# Fitting a helical minibinder to a bacterial monooxygenase

A binder at this site had to cover a greasy patch while accommodating the charges around it. The target, an antibiotic biosynthesis monooxygenase from Planctomycetia, presented hydrophobic side chains from helices and strands, flanked by lysines, aspartates and a glycine-rich loop. Nothing was tested at the bench: all structures and binding effects here were computed.

Target sequence: MKINRRTLLASGTALAGLSYLGGGLQAGGAETATVPADAIILTAMVKAKTGQEEAVKKALMSMVEPTRQEPGCLCYNLHQSKSAPTNFMFYEQWASKKALDAHGKTPHMKALGGKLKGKTDKGGGVVFYELLE

Starting binder: QYGYPGYLFVMAKIQAGAFMSDIEELVARIESGEAGPPSRAEKRRNLAKFDAFEQLLERLAARGDADMQAEYERFMAEMDKVEAEYLKQ

Here is the predicted structure of the unmutated complex.
């Protein structure tokens, strides 16, 4: 069994039978979580219109707590670009396709479009990733 | 092919909403005289974007539940209104 020994200690959930293997980290360094083999890894970007940054931030912040409580949410972190404050990005990990699809049907996801209406610009989107290491 | 149509449907609606907002602003500027009417090429590009979003949302809704299909119908009605106003320009 090959285990990612830099497993992050945060909200990540190891698959049954996996073990944590600390090491390779310098003192004070962060450790990475074990990502299940079939995890869905993505970024979702939302661009606020100029002048709408705080309204969009508030709408997106409202997603964080409810989403982290969903079954199969392994990671859900909201970021704002330092160089382009209109740009927001979620980094997300989901345990399965079913978990991500269920996320799309939640009341908070269904409400998000209305909260963002008229406040977002073009150029957002979703990118899916394959874990390489 | 789409193992999470519920998620993709919401994300596609957000992107389509941003596009529709841009078109509404453009129409307002044309109607106020701040902008001229779109060229034939601009009109074709924007109408192609309407069509692309409609096709995407239709395919995602077809894989969804009754709530998603009802939401697709409501969202398409909104998009059709924006497109109709754009076509007048």
């Amino acid at each position: 069994m090959k285990i990612n020994r830099r497993t992050l200690l945060a909200s990540g959930t190891a698959l049954a039978g996996l073990s944590y293997l600390g090491g390779g980290l310098q003192a004070g360094g962060a450790e990475t979580a074990t990502v299940p083999a079939d995890a869905i890894i993505l970024t979702a970007m939302v661009k606020a219109k100029t002048g709408q940054e705080e309204a969009v931030k508030k709408a997106l912040m409202s997603m964080v707590e409810p989403t982290r409580q969903e079954p199969g949410c392994l990671c859900y972190n909201l970021h704002q670009s330092k160089s382009a404050p209109t740009n927001f990005m979620f980094y997300e990990q989901w345990a399965s396709k079913k978990a991500l699809d269920a996320h799309g049907k939640t009341p908070h996801m269904k409400a998000l479009g209305g909260k963002l209406k008229g406040k977002t610009d073009k150029g957002g989107g979703v990118v899916f990733y394959e874990l390489l290491e | 092919q789409y193992g999470y149509p519920g998620y993709l449907f919401v994300m596609a609606k957000i992107q389509a909403g941003a596009f529709m907002s841009d078109i509404e602003e453009l129409v307002a500027r044309i109607e106020s005289g701040e902008a001229g009417p779109p060229s034939r090429a601009e009109k074709r590009r924007n109408l192609a974007k309407f069509d692309a979003f409609e096709q995407l949302l239709e395919r995602l809704a077809a894989r969804g539940d009754a709530d998603m299909q009802a939401e697709y119908e409501r969202f398409m009605a909104e998009m059709d209104k924006v497109e109709a106003e754009y076509l007048k320009q």

The 89-residue binder had three helices and made most of its contacts through the first. Each mutant was built on, and compared with, the best design so far, called the template. All swaps were in the binder.

## 1. G6E + E78P

G6, early in helix 1, made a backbone hydrogen bond to target D101, and E78 in helix 3 formed a salt bridge with target K117. Predicted binding was reduced.

The pose shifted. E6 kept the hydrogen bond and lay against target D101, G104 and K105, while P78 lost the bridge. An acid beside an aspartate and a proline within a helix were both plausible liabilities.

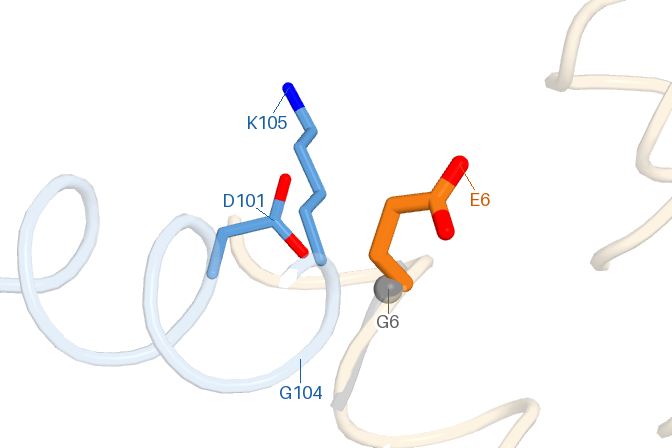
G6E beside target D101, G104 and K105, with the old side chain gray, the new one orange and target residues blue. In every panel, a dashed line is a polar contact in that particular model; the description keeps to bonds found in a majority of the models.

## 2. G17D + S21T

In helix 1, G17 had no steady contact and S21 hydrogen-bonded to target K49. The pair was predicted to be beneficial and became the template.

In a shifted pose, D17 formed a salt bridge with target K117 and a hydrogen bond to the backbone of G118. T21 traded its hydrogen bond for packing against target K49 and G118. The new charge pair and the removal of a mid-helix glycine may both have helped, though neither swap was tried alone.

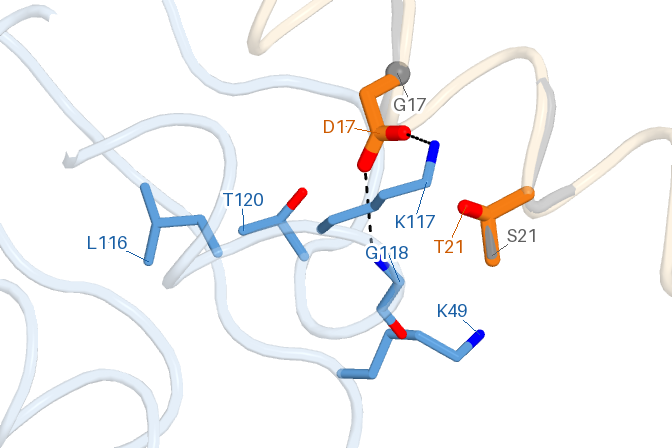
G17D + S21T near target K49, L116, K117, G118 and T120, with the old binder laid onto the new pose.

## 3. A18L + T21R

A18 rested on target T120 and D121, and T21 on target K49 and G118. This mutant ranked far worse.

No reliable pose emerged, so there were no new contacts to read. Leucine may have been too large for the space against the loop, and arginine would have brought positive charge toward target K49.

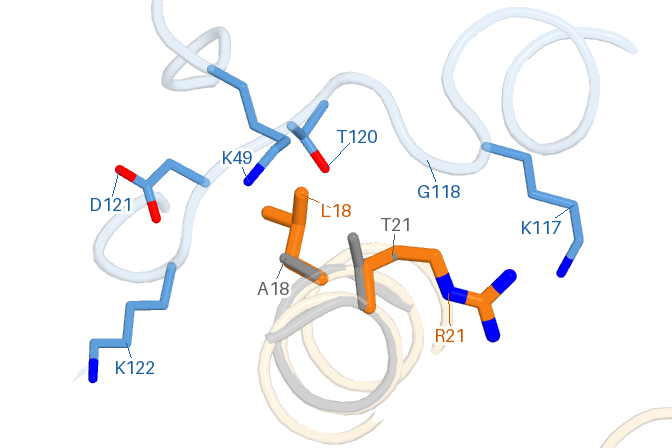
A18L + T21R laid onto the earlier pose, with target K49, K117, G118, T120, D121 and K122.

## 4. Q15L + R59K

Q15 in helix 1 lay against target L21 and G124, while R59 in helix 2 only grazed target L15. Predicted affinity decreased.

The binder shifted, and its P5 left target D101. L15 of the binder retained only G124, and K59 had no steady partner. Branched leucine may have suited the glycine-rich loop less well than glutamine, but the lysine could have contributed.

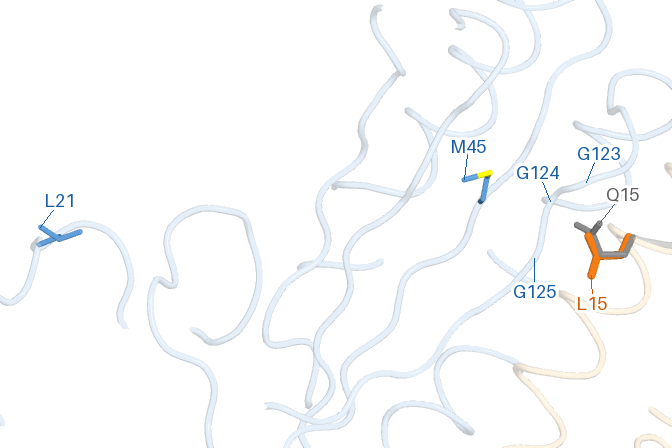
Q15L with target L21, M45, G123, G124 and G125.

## 5. I14L + L56Q

I14 in helix 1 sat on target L112 and L116, and L56 in helix 2 brushed target L18. Predicted binding was essentially unchanged, and the template stayed.

L14 held only target L116, and Q56 had no stable contact. Binder D17 lost its packing and hydrogen bond, while binder D65 gained a salt bridge to target K105. Leucine apparently preserved enough hydrophobic contact, or the gains and losses offset one another.

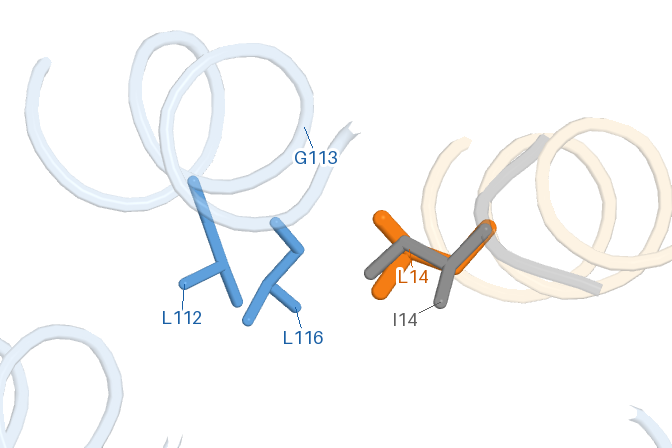
I14L with target L112, G113 and L116.

## 6. D17W + A18Q

D17 engaged target K117 and G118, and A18 sat against target T120 and D121. Predicted affinity was much lower.

The pose moved. W17 spread over target G113, G114 and K117 without the salt bridge or hydrogen bond, and Q18 touched only D121. The lost charge pair probably mattered, and for a second time a larger residue at 18 accompanied a large drop.

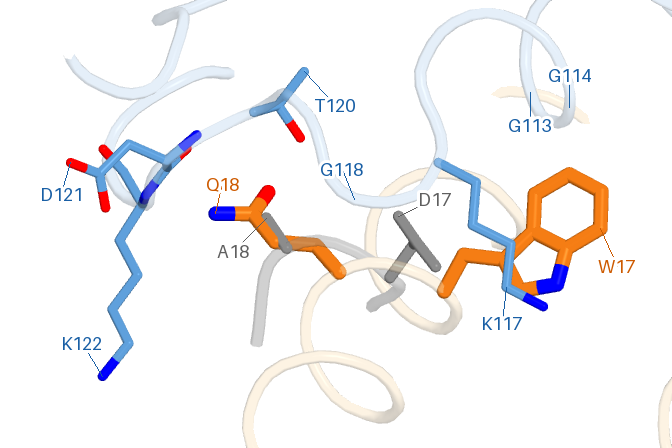
D17W + A18Q with target G113, G114, K117, G118, T120, D121 and K122.

## 7. D22A + Y72N

D22 in helix 1 lay near the like charge of target D121, while Y72 in helix 3 had no steady contact. The swaps were predicted to be neutral and were not kept.

A22 packed against target K122, and N72 stayed clear of the interface. Removing the apparent repulsion brought no gain, perhaps because an acid here had lysines nearby as well.

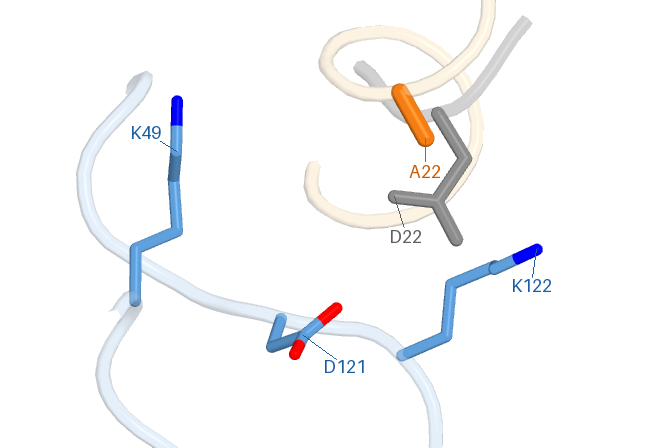
D22A with target K49, D121 and K122.

## 8. G3F + E78L

G3, in the N-terminal loop, skimmed target K97 and D101, and E78 paired with target K117. Predicted binding was sharply reduced.

Neither new side chain found a steady partner. In the shifted pose, binder Y4 lost target D101 and binder T21 lost target G118. Giving up a salt bridge for no new hydrophobic contact was a likely cause, although phenylalanine may also have disturbed the loop.

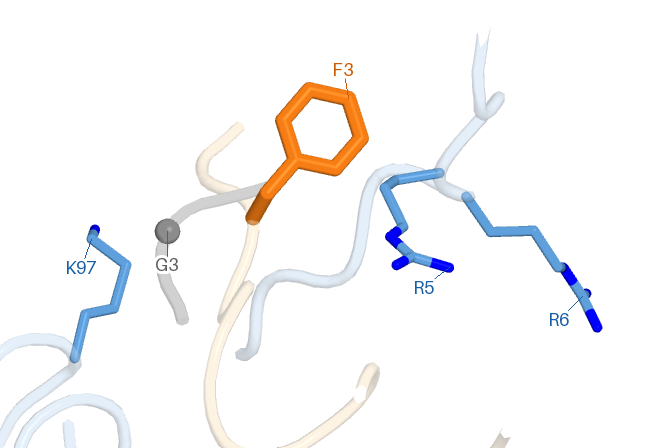
G3F with target R5, R6 and K97.

## 9. F53L + E78K

F53 in helix 2 touched target L21, and E78 again started from its bridge to target K117. The mutant ranked worse.

L53 lost its contact, and K78 put a positive charge beside K117. Binder D17 also lost its hold on target K117 and G118, despite being unchanged itself. The charge reversal probably unsettled that whole corner, and a new bridge from binder D22 to target K49 did not make up for it.

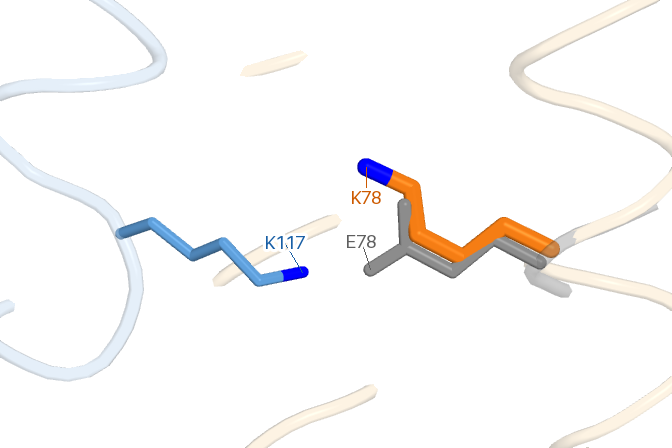
E78K with target K117.

## 10. E25D + E78L

Both glutamates made salt bridges, E25 in helix 1 to target K49 and E78 to target K117. The combination was predicted to be strongly deleterious.

Both bridges disappeared, and binder T21 came off target G118. Aspartate kept the charge but was presumably too short to reach K49. Its own cost remained uncertain, since E78L had already featured in a large loss.

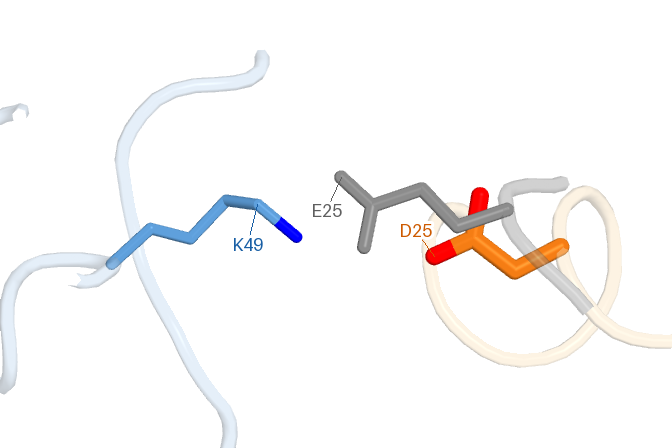
E25D with target K49.

## 11. G6A + L26Q

G6 offered only its backbone hydrogen bond to target D101, and L26, further along helix 1, had no steady contact. Predicted affinity increased, making this the new template.

A6 kept the hydrogen bond and added packing on target G104 and K105, although binder T21 lost target K49. A methyl group probably fitted the small gap while favoring the helix. Q26 made no stable contact, but an indirect contribution could not be excluded.

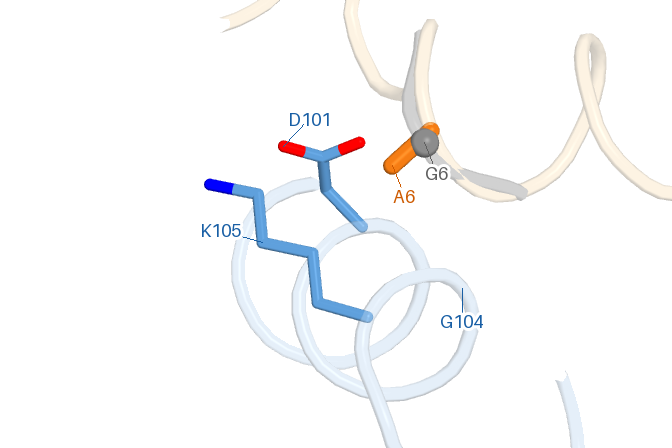
G6A with target D101, G104 and K105.

## 12. G3E + G36P

G3 made glancing contact with target K97 and D101, and G36 lay in a loop with no steady target partner. Predicted affinity stayed about level, so neither swap was carried forward.

E3 formed a salt bridge with K97, while P36 remained off the interface. An exposed charge pair on a flexible terminus may have been worth little.

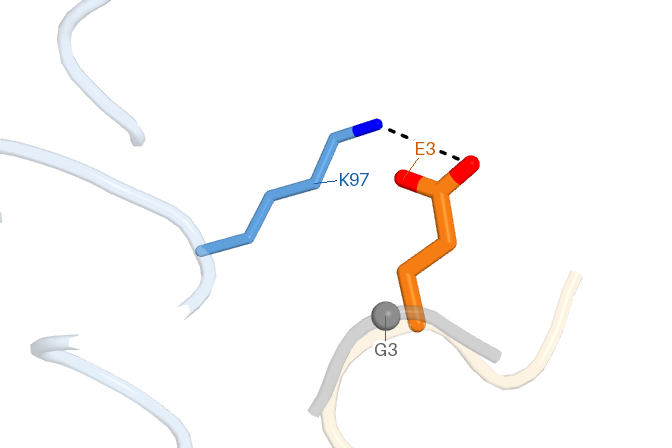
G3E with target K97.

## 13. F19R + F53Y

F19 in helix 1 just reached target K122, and F53 had no steady contact in this template. The mutant ranked about the same and was set aside.

R19 lay against K122 despite their like charges, Y53 found no partner, and binder T21 regained target K49. Long, flexible side chains at the rim could probably keep their charges apart.

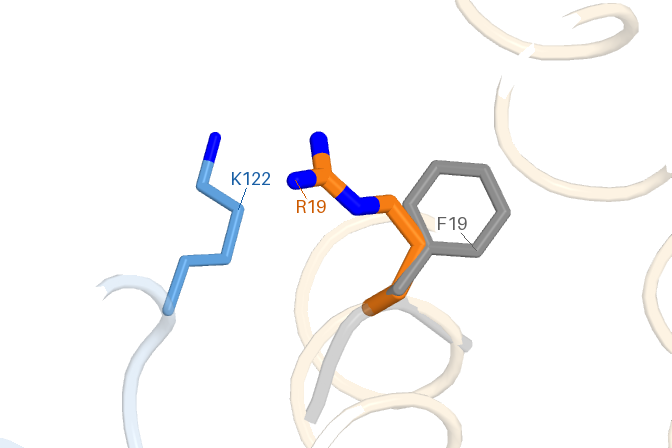
F19R with target K122.

## 14. I14P + F19M

I14 covered target L112 and L116, whereas F19 only brushed target K122. Predicted affinity decreased steeply.

The mutant could not be placed on the target with confidence. Proline was the likelier cause, since it would remove a backbone hydrogen bond in the middle of the main binding helix and shrink a hydrophobic contact.

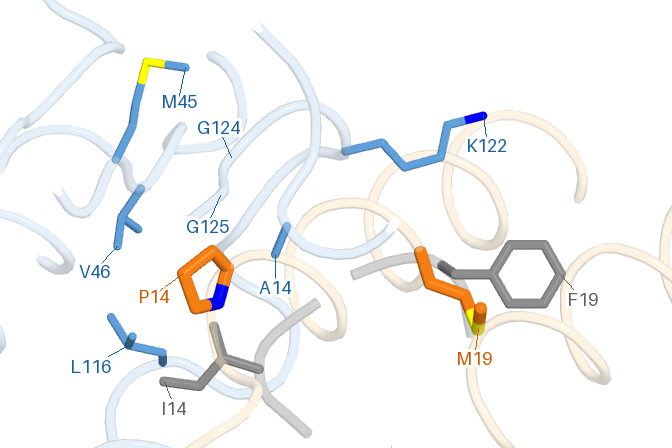
I14P + F19M laid onto the earlier pose, with target A14, M45, V46, L116, K122, G124 and G125.

## 15. Q15M + F19M

Q15 rested on target G124, and F19 was at the edge of target K122. The predicted effect was neutral, leaving the template in place.

M15 lightly touched target G124 and G125, and M19 had no steady contact. Unbranched methionine seemed an adequate stand-in for glutamine. That F19M was tolerated here strengthened the case against proline in mutant 14.

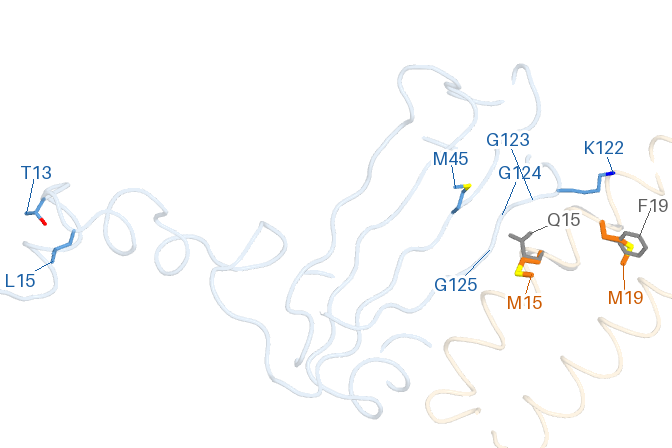
Q15M + F19M with target T13, L15, M45, K122, G123, G124 and G125.

## 16. A6E + Q15L

A6 hydrogen-bonded to target D101 through its backbone and touched G104 and K105, while Q15 lay on target G124. Predicted binding was greatly reduced.

E6 kept those contacts and also pressed on D101, and binder Y7 gained a backbone hydrogen bond to D101 but lost target L42. Binder L15 touched target G124 and G125. Glutamate may have crowded the aspartate and displaced Y7, but both new residues had appeared in earlier losses, so the blame could not be divided.

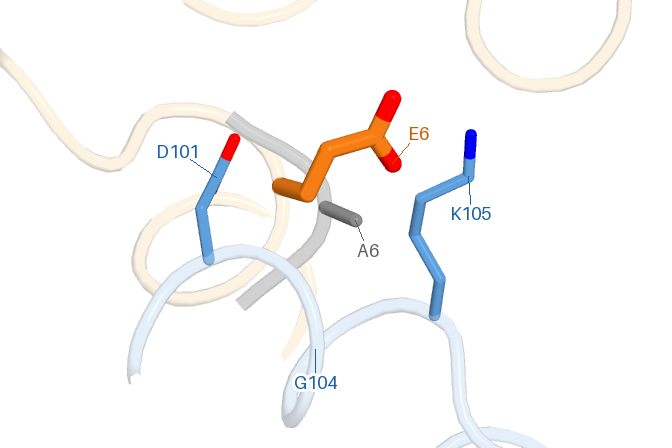
A6E with target D101, G104 and K105.

## 17. M11F + F53Y

M11 in helix 1 packed against target V126, and F53 had no steady partner. Predicted affinity was little changed, and the template stood.

F11 reached target A44 and M109 as well as V126, while Y53 again stayed clear. Binder Y7 gained a hydrogen bond to target E92, and binder D67 a bridge to target K110. The patch apparently had room for a ring, but the contacts did not explain the lack of gain.

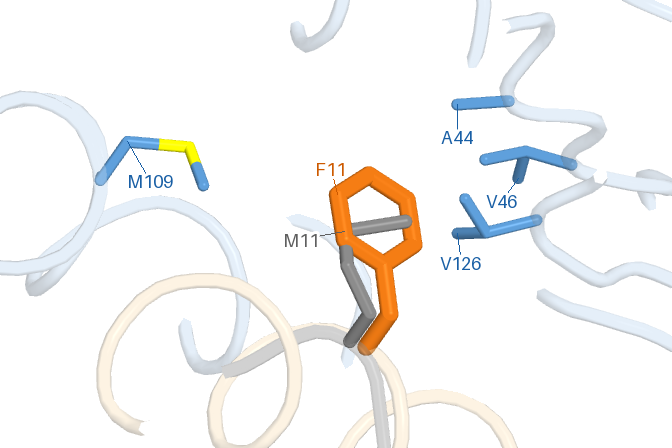
M11F with target A44, V46, M109 and V126.

## The resulting design

Mutant 11 was the best overall. It carried G6A + G17D + S21T + L26Q, ranked better than the start and had a confidently predicted interface.

Final binder: QYGYPAYLFVMAKIQADAFMTDIEEQVARIESGEAGPPSRAEKRRNLAKFDAFEQLLERLAARGDADMQAEYERFMAEMDKVEAEYLKQ

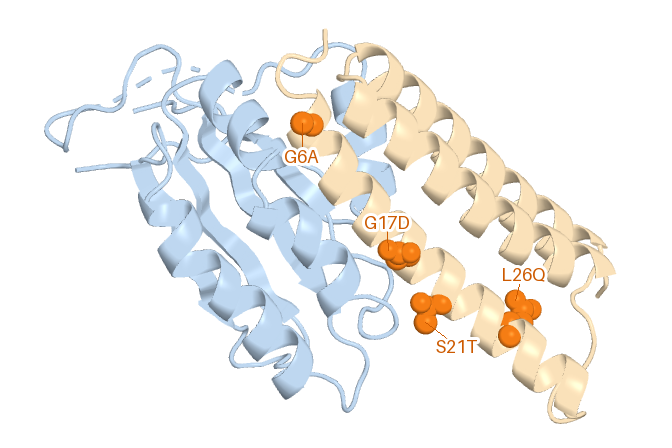
The final complex, with the target pale blue, the binder pale orange and the side chains that differ from the start as orange spheres.

## What this target wants

The predictions favored an unbroken first helix with a hydrophobic face. Binder Y4, Y7, L8, V10, M11 and I14 covered target L42, L100, M109, L112, L116, V126 and F128. Of these binder positions only 11 and 14 were varied, and they tolerated phenylalanine and leucine respectively.

Where the helix ran close to the target, small side chains were favored: alanine at 6 and 18, and threonine at 21. Acids suited the target's lysines, with binder D17 and E78 facing target K117 and binder E25 reaching target K49. Every mutant that replaced E78 ranked worse. Binder positions 19 and 22 were more forgiving, and an added salt bridge at 3 brought no predicted gain.

The predictions argued against proline within the binding helix, glutamate at 6, leucine at 15, bulk at 17, 18 or 21, a shorter acid at 25, and loss of the acid at 78. Because swaps always came in pairs, these preferences were inferences, firmest where the same pattern recurred with different partners.